# Mutating a nanobody against a DUF5678 protein

The starting design was a nanobody of 119 residues with no settled place on its target: the prediction could not position it with confidence. That target was a DUF5678 domain-containing protein from Candidatus Curtissbacteria, possibly just one domain of the full protein.

Target sequence: MVENARQRAMESFRQFEKDCDFRNAHLDEWHQEHGHQWVAVFQEELVATAGSKQKLYEELEVKGISKKEAVRAKLGVPRTIPH

Starting nanobody: QVQLQESGGGLVQAGGSLRLSCAASGINVSSSYWAWYRQTPGKQRERIAIISSGGITDYVDSVKGRFTISRDDAKNTMYLQMNSLIPEDTAVYYCNLAPISDDDNGEFWGRGTQVTVSS

Predicted starting complex, target first:
Amino acid sequence: MVENARQRAMESFRQFEKDCDFRNAHLDEWHQEHGHQWVAVFQEELVATAGSKQKLYEELEVKGISKKEAVRAKLGVPRTIPH
Amino acid sequence: QVQLQESGGGLVQAGGSLRLSCAASGINVSSSYWAWYRQTPGKQRERIAIISSGGITDYVDSVKGRFTISRDDAKNTMYLQMNSLIPEDTAVYYCNLAPISDDDNGEFWGRGTQVTVSS
């Protein structure tokens, strides 16, 4: 049971890392296309854009995606990410 | 506003030990992943240790058995105990907080702390 829980936790974190990398690689493109909207990434795919955080969460819920499992960002906000 | 501050870096002889701390403010850390990364000049940043909200840890092979990550959620602080240090451990060490709460969905980074291991 402990090893299975560890395996699931590490797999979830690896997907989170991949989703963060996907988001970070596309932020400039999305900012040009969508302005200052909110975006959500799930399983290395842009799955939602919305004008507010609340609307983004509503779209994720409709799609059956937990907001806790999606990597989210507001476009056009400076980010500090060590290269 | 979320702020992360690393401390405990410095110069140490090979075979020695250091304990790094990362204190978080402006966020509830109890449902977050914490990680330590390190970076040497001219190389990509490497994640060396991670701890889940439930206390599950993982390490890259190069530090297993020598480094121990831990967390104290009551103090909003994560630690990295570094033992048996070798010159190859010389790097800037960064803490990383990846929240899974509704309050902020970004990933957060400290400014980094230099660790230098002399032979």

All structures and outcomes here come from a structure prediction model, so real binding may differ. Residues are numbered sequentially along each chain, with no antibody numbering scheme. Each step mutated the best design so far, called the reference, and was compared with it.

## Step 1: Y33F

Y33F, in CDR1, ranked about the same as the starting design and was not kept. Removing the tyrosine's hydroxyl left a plain aromatic ring, which lay against A9 and F13 on a target helix. That is a reasonable home for a hydrophobic group, but it brought no advantage here.

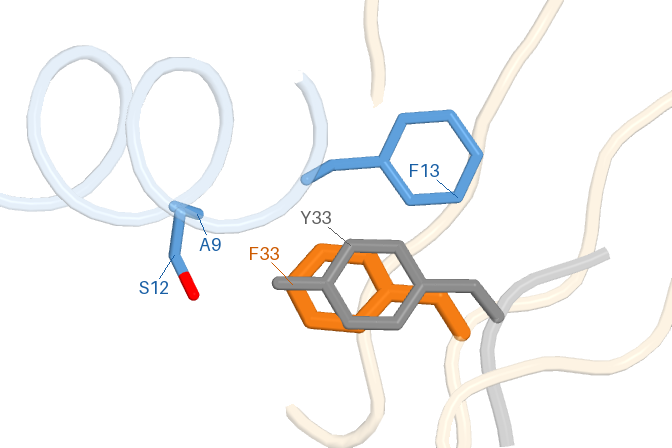
Y33F near target A9, S12 and F13, with the old side chain in gray, the new one in orange and target residues in blue. Throughout, dashed lines are the polar contacts of just the one model drawn; a bond that most other predictions lack is treated as absent in the text.

## Step 2: N105T

Swapping asparagine for threonine at CDR3 position 105 made no real difference to the ranking. The nanobody's placement was uncertain with either small polar residue, leaving no contacts to interpret. The starting design remained the reference.

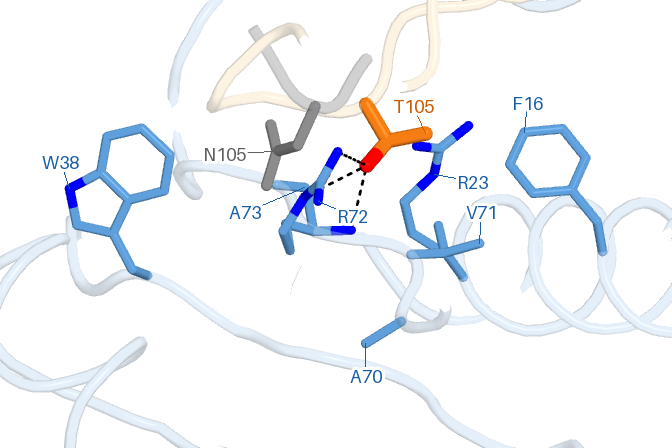
N105T with target F16, R23, W38 and A70 through A73.

## Step 3: D103Y/D104F

The D103Y/D104F pair ranked worse and was dropped. It replaced neighboring negative charges in CDR3 with large aromatic rings. Neither version had a reliable pose, so contacts cannot explain the decline.

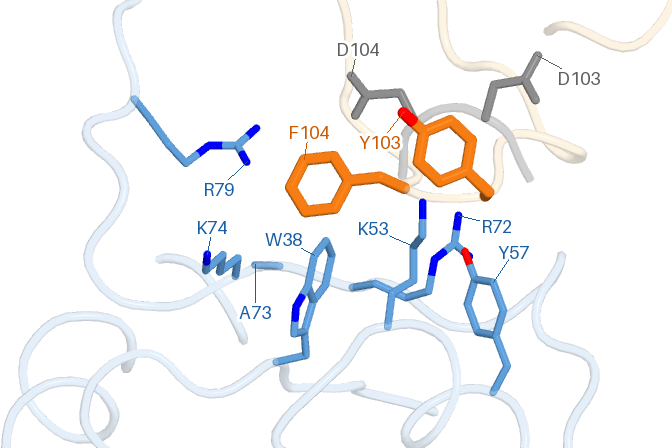
D103Y/D104F with target residues including W38, K53, Y57 and R72.

## Step 4: I50L/D102E

With I50L in CDR2 and D102E in CDR3, the design ranked better and became the new reference. Where there had been no dependable placement, L50 now packed against M10 and F13 of the target helix, and the backbone of E102 hydrogen-bonded to R72 on a target strand.

Leucine branches farther from the backbone than isoleucine and may fit that greasy patch more easily. The glutamate kept the negative charge while adding length. Since both arrived together, either could have mattered.

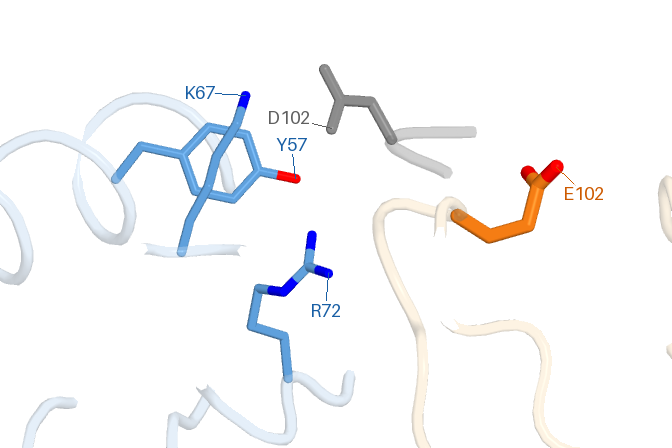
D102E with target Y57, K67 and R72.

## Step 5: Y33F/G106D

Combining Y33F with the CDR3 mutation G106D produced a design that ranked far better, and both were carried forward. Position 33 rested on target F13 before and after. Glycine 106 had only grazed target R23 and R72, whereas the aspartate formed salt bridges with target R23 and R79.

The surroundings changed too. Binder Q39 and N105 gained hydrogen bonds to the target backbone at H83 and K68, respectively, and binder E107 settled against target F16. Binder I100 lost its backbone bond to target R72, and D103 left the target's W38 and K53. Giving the arginines an acidic partner is a plausible reason for the gain, although G106D was not tested alone.

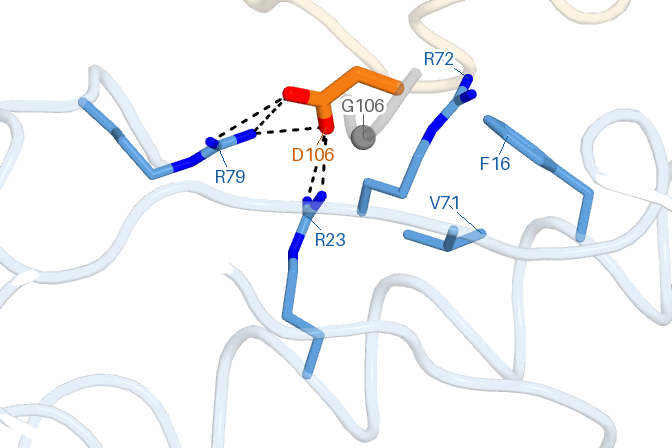
G106D with target F16, R23, V71, R72 and R79.

## Step 6: F33Y/N105D

F33Y/N105D ranked far worse, so the reference stood. The nanobody no longer had a trustworthy pose at all. Previously, F33 had touched target F13, while N105 had packed on target A70, donated a hydrogen bond to the backbone of target K68 and paired backbone to backbone with target R72.

Aspartate resembles asparagine in shape, but lacks the amide hydrogens that a backbone carbonyl accepts. That could explain the collapse, though the restored hydroxyl at 33 was part of the same change.

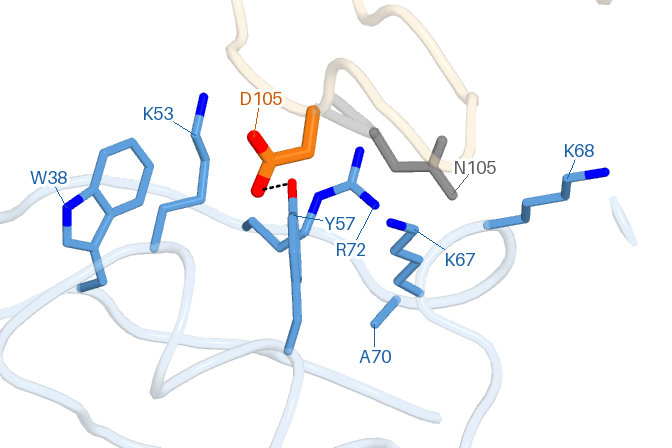
N105D with target residues including K67, K68, A70 and R72.

## Step 7: E102D/D104F

The CDR3 pair E102D/D104F ranked better and took over as the reference. E102 had been only marginally in touch with target R72. The shorter D102 packed against target K67 and used its backbone to hydrogen-bond with target Y57 and R72. Position 104 stayed peripheral: the aspartate had brushed target Y57 and R72, and the phenylalanine brushed only R72.

Nearby, binder I100 met target K68, and the backbones of binder S101 and D103 bonded to target R72 and K53, respectively. The loop as a whole seems to have seated better. The return to aspartate also showed that a glutamate at 102 was not essential.

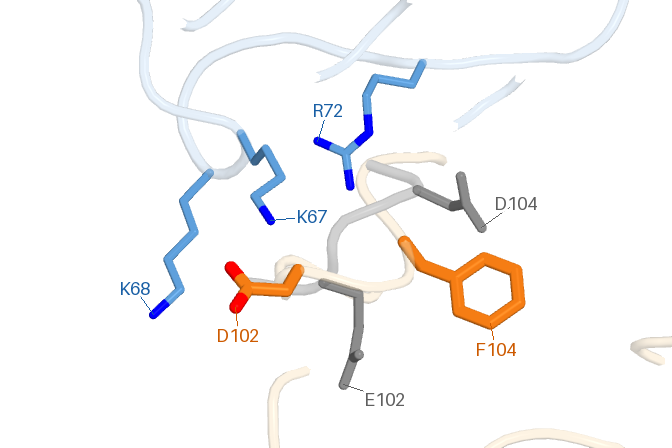
E102D/D104F with target K67, K68 and R72, the old binder laid onto the new pose.

## Step 8: P99V

On its own, P99V ranked better, and it joined the reference. This CDR3 proline had made no consistent contact, and the valine only skimmed target F16. Its binder neighbor A98, however, now packed on target F13, while backbone bonds from binder D102 to target Y57 and from binder E107 to target R79 disappeared.

The benefit was probably indirect. Proline's ring restricts the backbone, and removing it may have let the base of the loop lie more comfortably against the target helix.

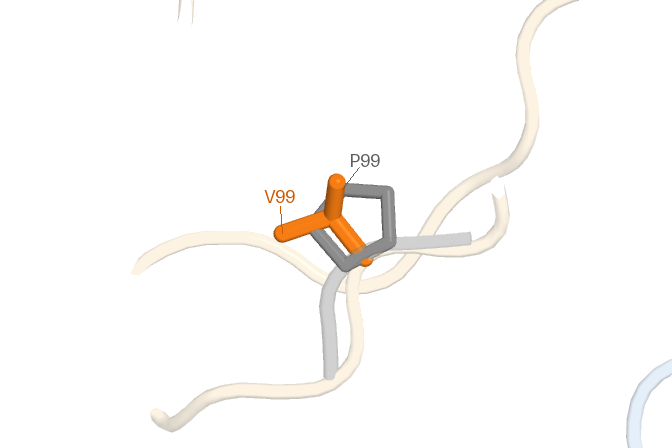
P99V, with no target residue close enough to be drawn.

## Step 9: L50I/I100T

The design carrying L50I/I100T ranked far worse and was discarded. Isoleucine at 50 still reached target M10 and F13. In CDR3, I100 had packed on target F16 and K68, but the smaller, polar threonine kept only a faint touch on F16.

Binder F104 gained a backbone bond to target R72, while binder D103, N105 and E107 lost their respective links to target K53, K67 and R23. The contacts suggest that less hydrophobic bulk at 100 loosened the loop, without ruling out a cost from L50I.

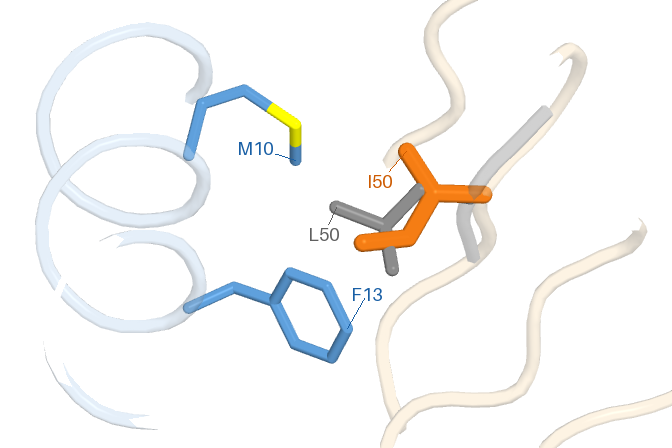
L50I with target M10 and F13.

## Step 10: T57W

T57W left the ranking essentially unchanged and was not adopted. This CDR2 position hydrogen-bonded to target R6 through its backbone, which tryptophan did just as threonine had. The large ring found no partner of its own. Binder F33, I56 and A98 lost packing on target A9, A5 and F13, respectively, with no evident penalty.

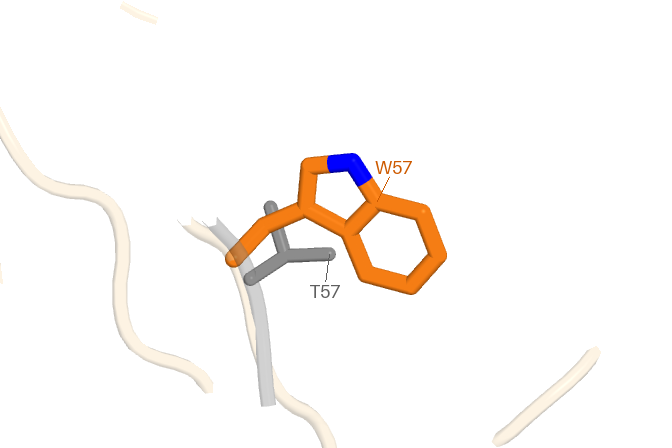
T57W, with no target residue near enough to appear.

## Step 11: N105Y/E107M

Making N105Y and E107M together in CDR3 gave a design that ranked far worse, and neither was retained. N105 had been tucked against target A70 and V71, hydrogen-bonding to the target backbone at K67, K68, A70 and R72. The tyrosine instead lay on target W38 and R72, with a backbone bond to target R23.

E107 had packed on target F16 and C20, formed a salt bridge with R23 and hydrogen-bonded to N24. Methionine offered only packing, on target F13, F16 and E17. Binder D102 and D103 lost contacts as well. The new hydrophobic contacts apparently could not replace the polar network.

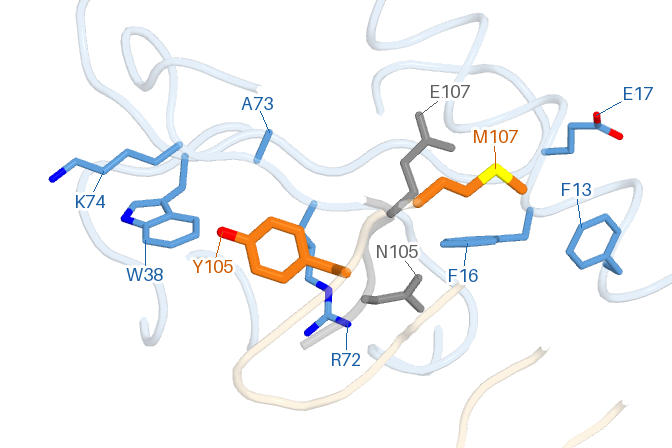
N105Y/E107M with target residues including F13, F16, E17, W38 and R72.

## Step 12: D58E/I100V

D58E/I100V ranked worse than the reference, which stayed in place. In CDR2, the longer glutamate preserved the aspartate's salt bridge with target R6 and its packing on M10. Valine at 100, a carbon shorter than isoleucine, held on to target K68 but no longer reached F16.

Binder D102 regained its bond to target Y57 but left K67, and binder D103 and E107 again lost target K53 and R23. The resemblance to step 9 points toward the smaller residue at 100 as the likelier cause.

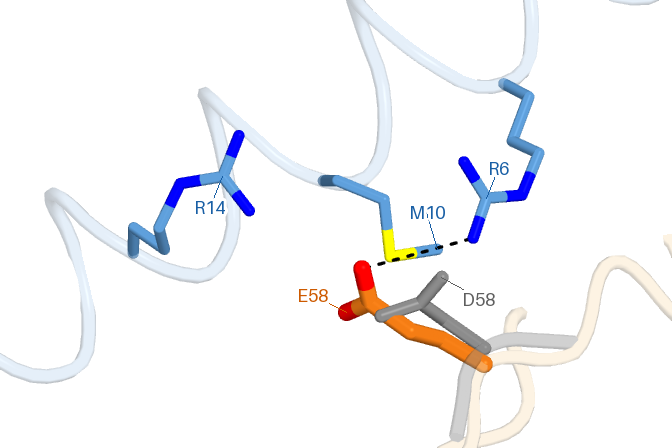
D58E with target R6, M10 and R14.

## Step 13: I56E/D58E

The CDR2 pair I56E/D58E ranked level with the reference and was set aside. I56 had packed on target A5 and R6, and the glutamate kept only R6. E58 stayed on target M10 but switched its salt bridge from R6 to R14. With an arginine on either side, this part of the target helix seems to accommodate acids in more than one arrangement.

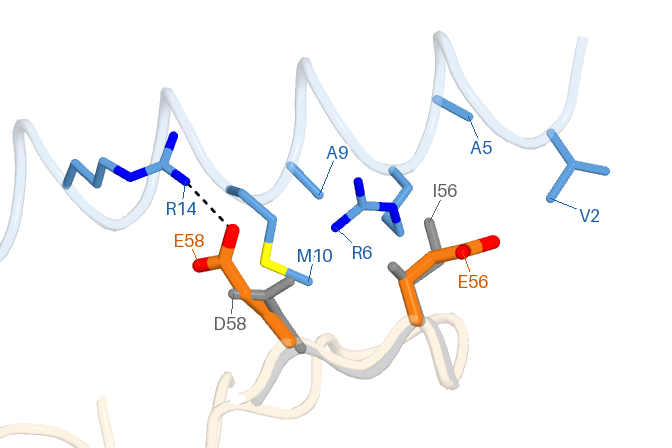
I56E/D58E with target V2, A5, R6, A9, M10 and R14.

## Step 14: F33Y/E107P

Pairing F33Y with E107P ranked far worse, and the reference was kept. Y33 preserved the packing on target A9 and F13 and added a hydrogen bond to the A9 backbone. Proline at 107 still touched target F16 and C20, but could not reproduce the glutamate's bonds to R23 and N24.

Binder D102 gained a salt bridge with target K67, and N105 another bond to the target's R72 backbone. In the binder framework, though, Q39 and R45 let go of the target's tail at H83 and P82. The lost charge or the stiffer backbone at 107 may have been responsible.

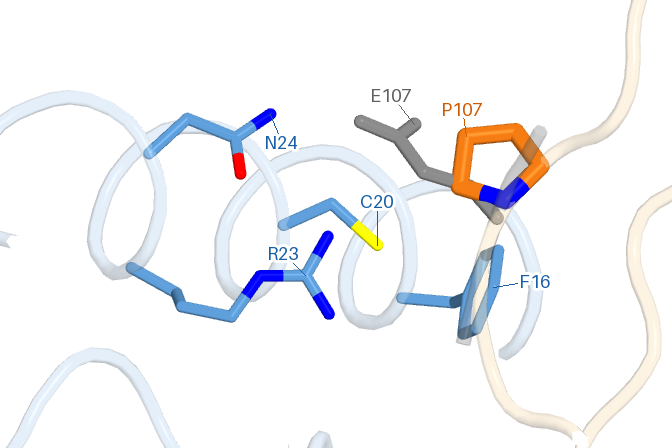
E107P with target F16, C20, R23 and N24.

## Step 15: F33Y

F33Y by itself ranked about the same, so phenylalanine stayed. The tyrosine packed on target F13 and traded packing on A9 for a hydrogen bond to its backbone.

Together with step 1, this suggests that the hydroxyl matters little. The large swings in steps 5, 6 and 14 therefore more likely came from G106D, N105D and E107P.

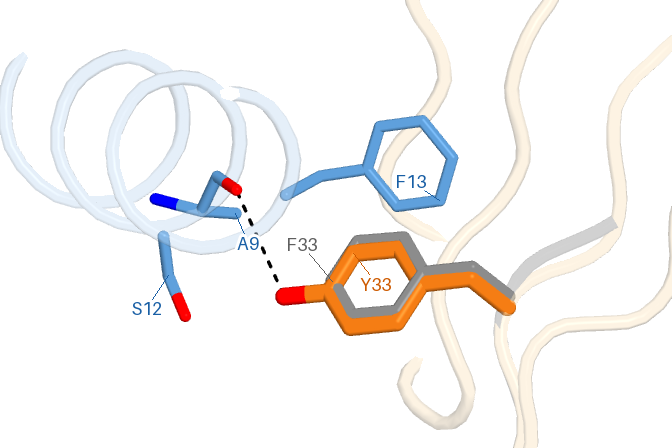
F33Y with target A9, S12 and F13.

## Step 16: F33P/D102Q

The F33P/D102Q design ranked far worse and went no further. Proline at 33 touched target F13 but no longer A9. Glutamine at 102 kept the packing on target K68 and the backbone bond to R72, but lost K67, as did binder N105.

Proline may have distorted CDR1 while removing its aromatic ring, and a neutral residue at 102 may suit the target's lysines less well. This step could not separate those effects.

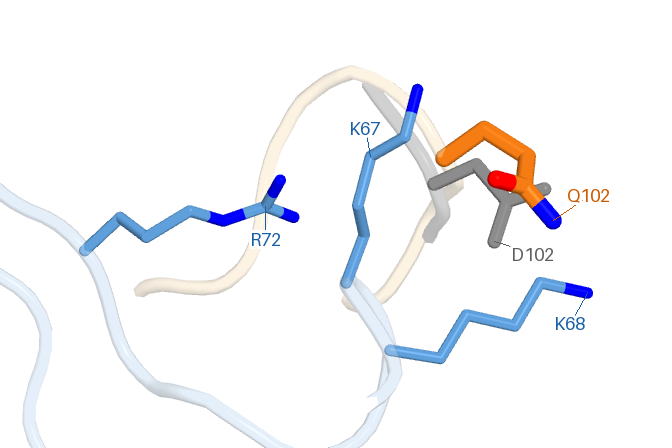
D102Q with target K67, K68 and R72.

## Step 17: D106N/E107R

D106N/E107R ranked far worse and was rejected. N106 made a hydrogen bond to target R23 in place of the aspartate's salt bridges with R23 and R79. R107 still packed on target F16 and C20, but gave up R23 and N24 for packing and a salt bridge with target E17.

The pose shifted, and binder Q39 and R45 again lost the target's tail. Turning an acidic stretch positive beside the target's arginines probably cost more than the new salt bridge returned.

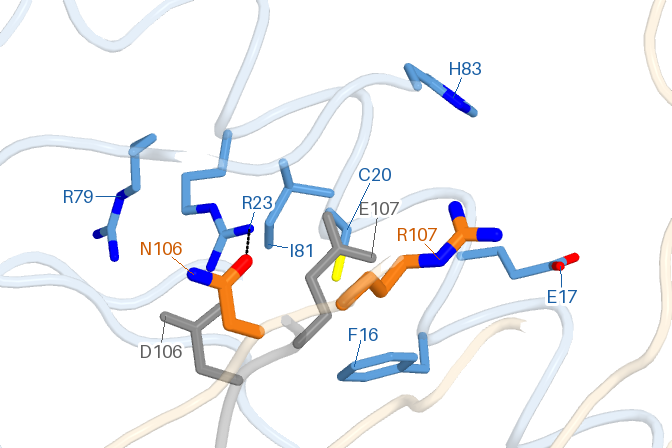
D106N/E107R with target residues including F16, E17, C20, R23 and R79.

## The final design

The best design was the one from step 8, which differed from the start by Y33F/I50L/P99V/D104F/G106D. It ranked far better than the starting nanobody and had a confidently predicted interface.

Final nanobody: QVQLQESGGGLVQAGGSLRLSCAASGINVSSSFWAWYRQTPGKQRERIALISSGGITDYVDSVKGRFTISRDDAKNTMYLQMNSLIPEDTAVYYCNLAVISDDFNDEFWGRGTQVTVSS

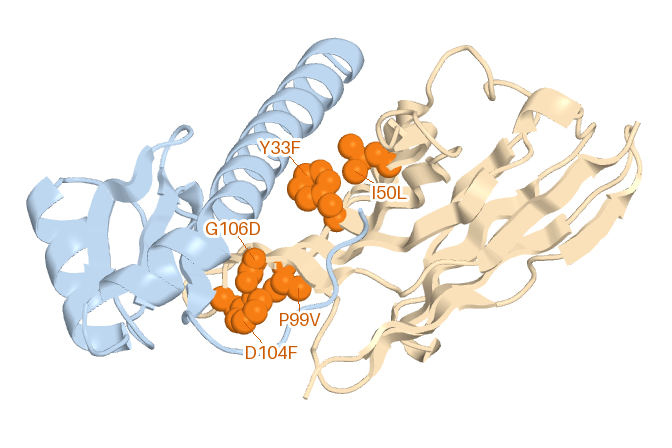
The whole final complex, with the target in pale blue, the binder in pale orange and side chains that differ from the start as orange spheres.

## What this target wants from a binder

The predictions favored an acidic CDR3, with binder D106 facing target R23 and R79, binder E107 facing R23 and N24, and binder D102 beside the target's K67 and K68. They also favored asparagine at 105, whose small amide bonded to the target backbone, isoleucine at 100 to span target F16 and K68, and valine over proline at 99.

Along the target's A9, M10 and F13, the preferred design offered hydrophobic side chains: leucine at 50 and an aromatic ring at 33, either phenylalanine or tyrosine. An acid at 58 paired with a target arginine, and positions 56 and 57 appeared tolerant. The unmutated framework completed the modelled interface, with binder Y37 and R47 on target E17 and binder Q39, R45, Y94 and W109 along the target's tail.

The predictions argued against removing the negative charge at 102, 106 or 107, putting an acid or a bulky ring at 105, shrinking 100, or placing proline at 33 or 107. Each of these was tested alongside another mutation, so the individual blame remains an inference.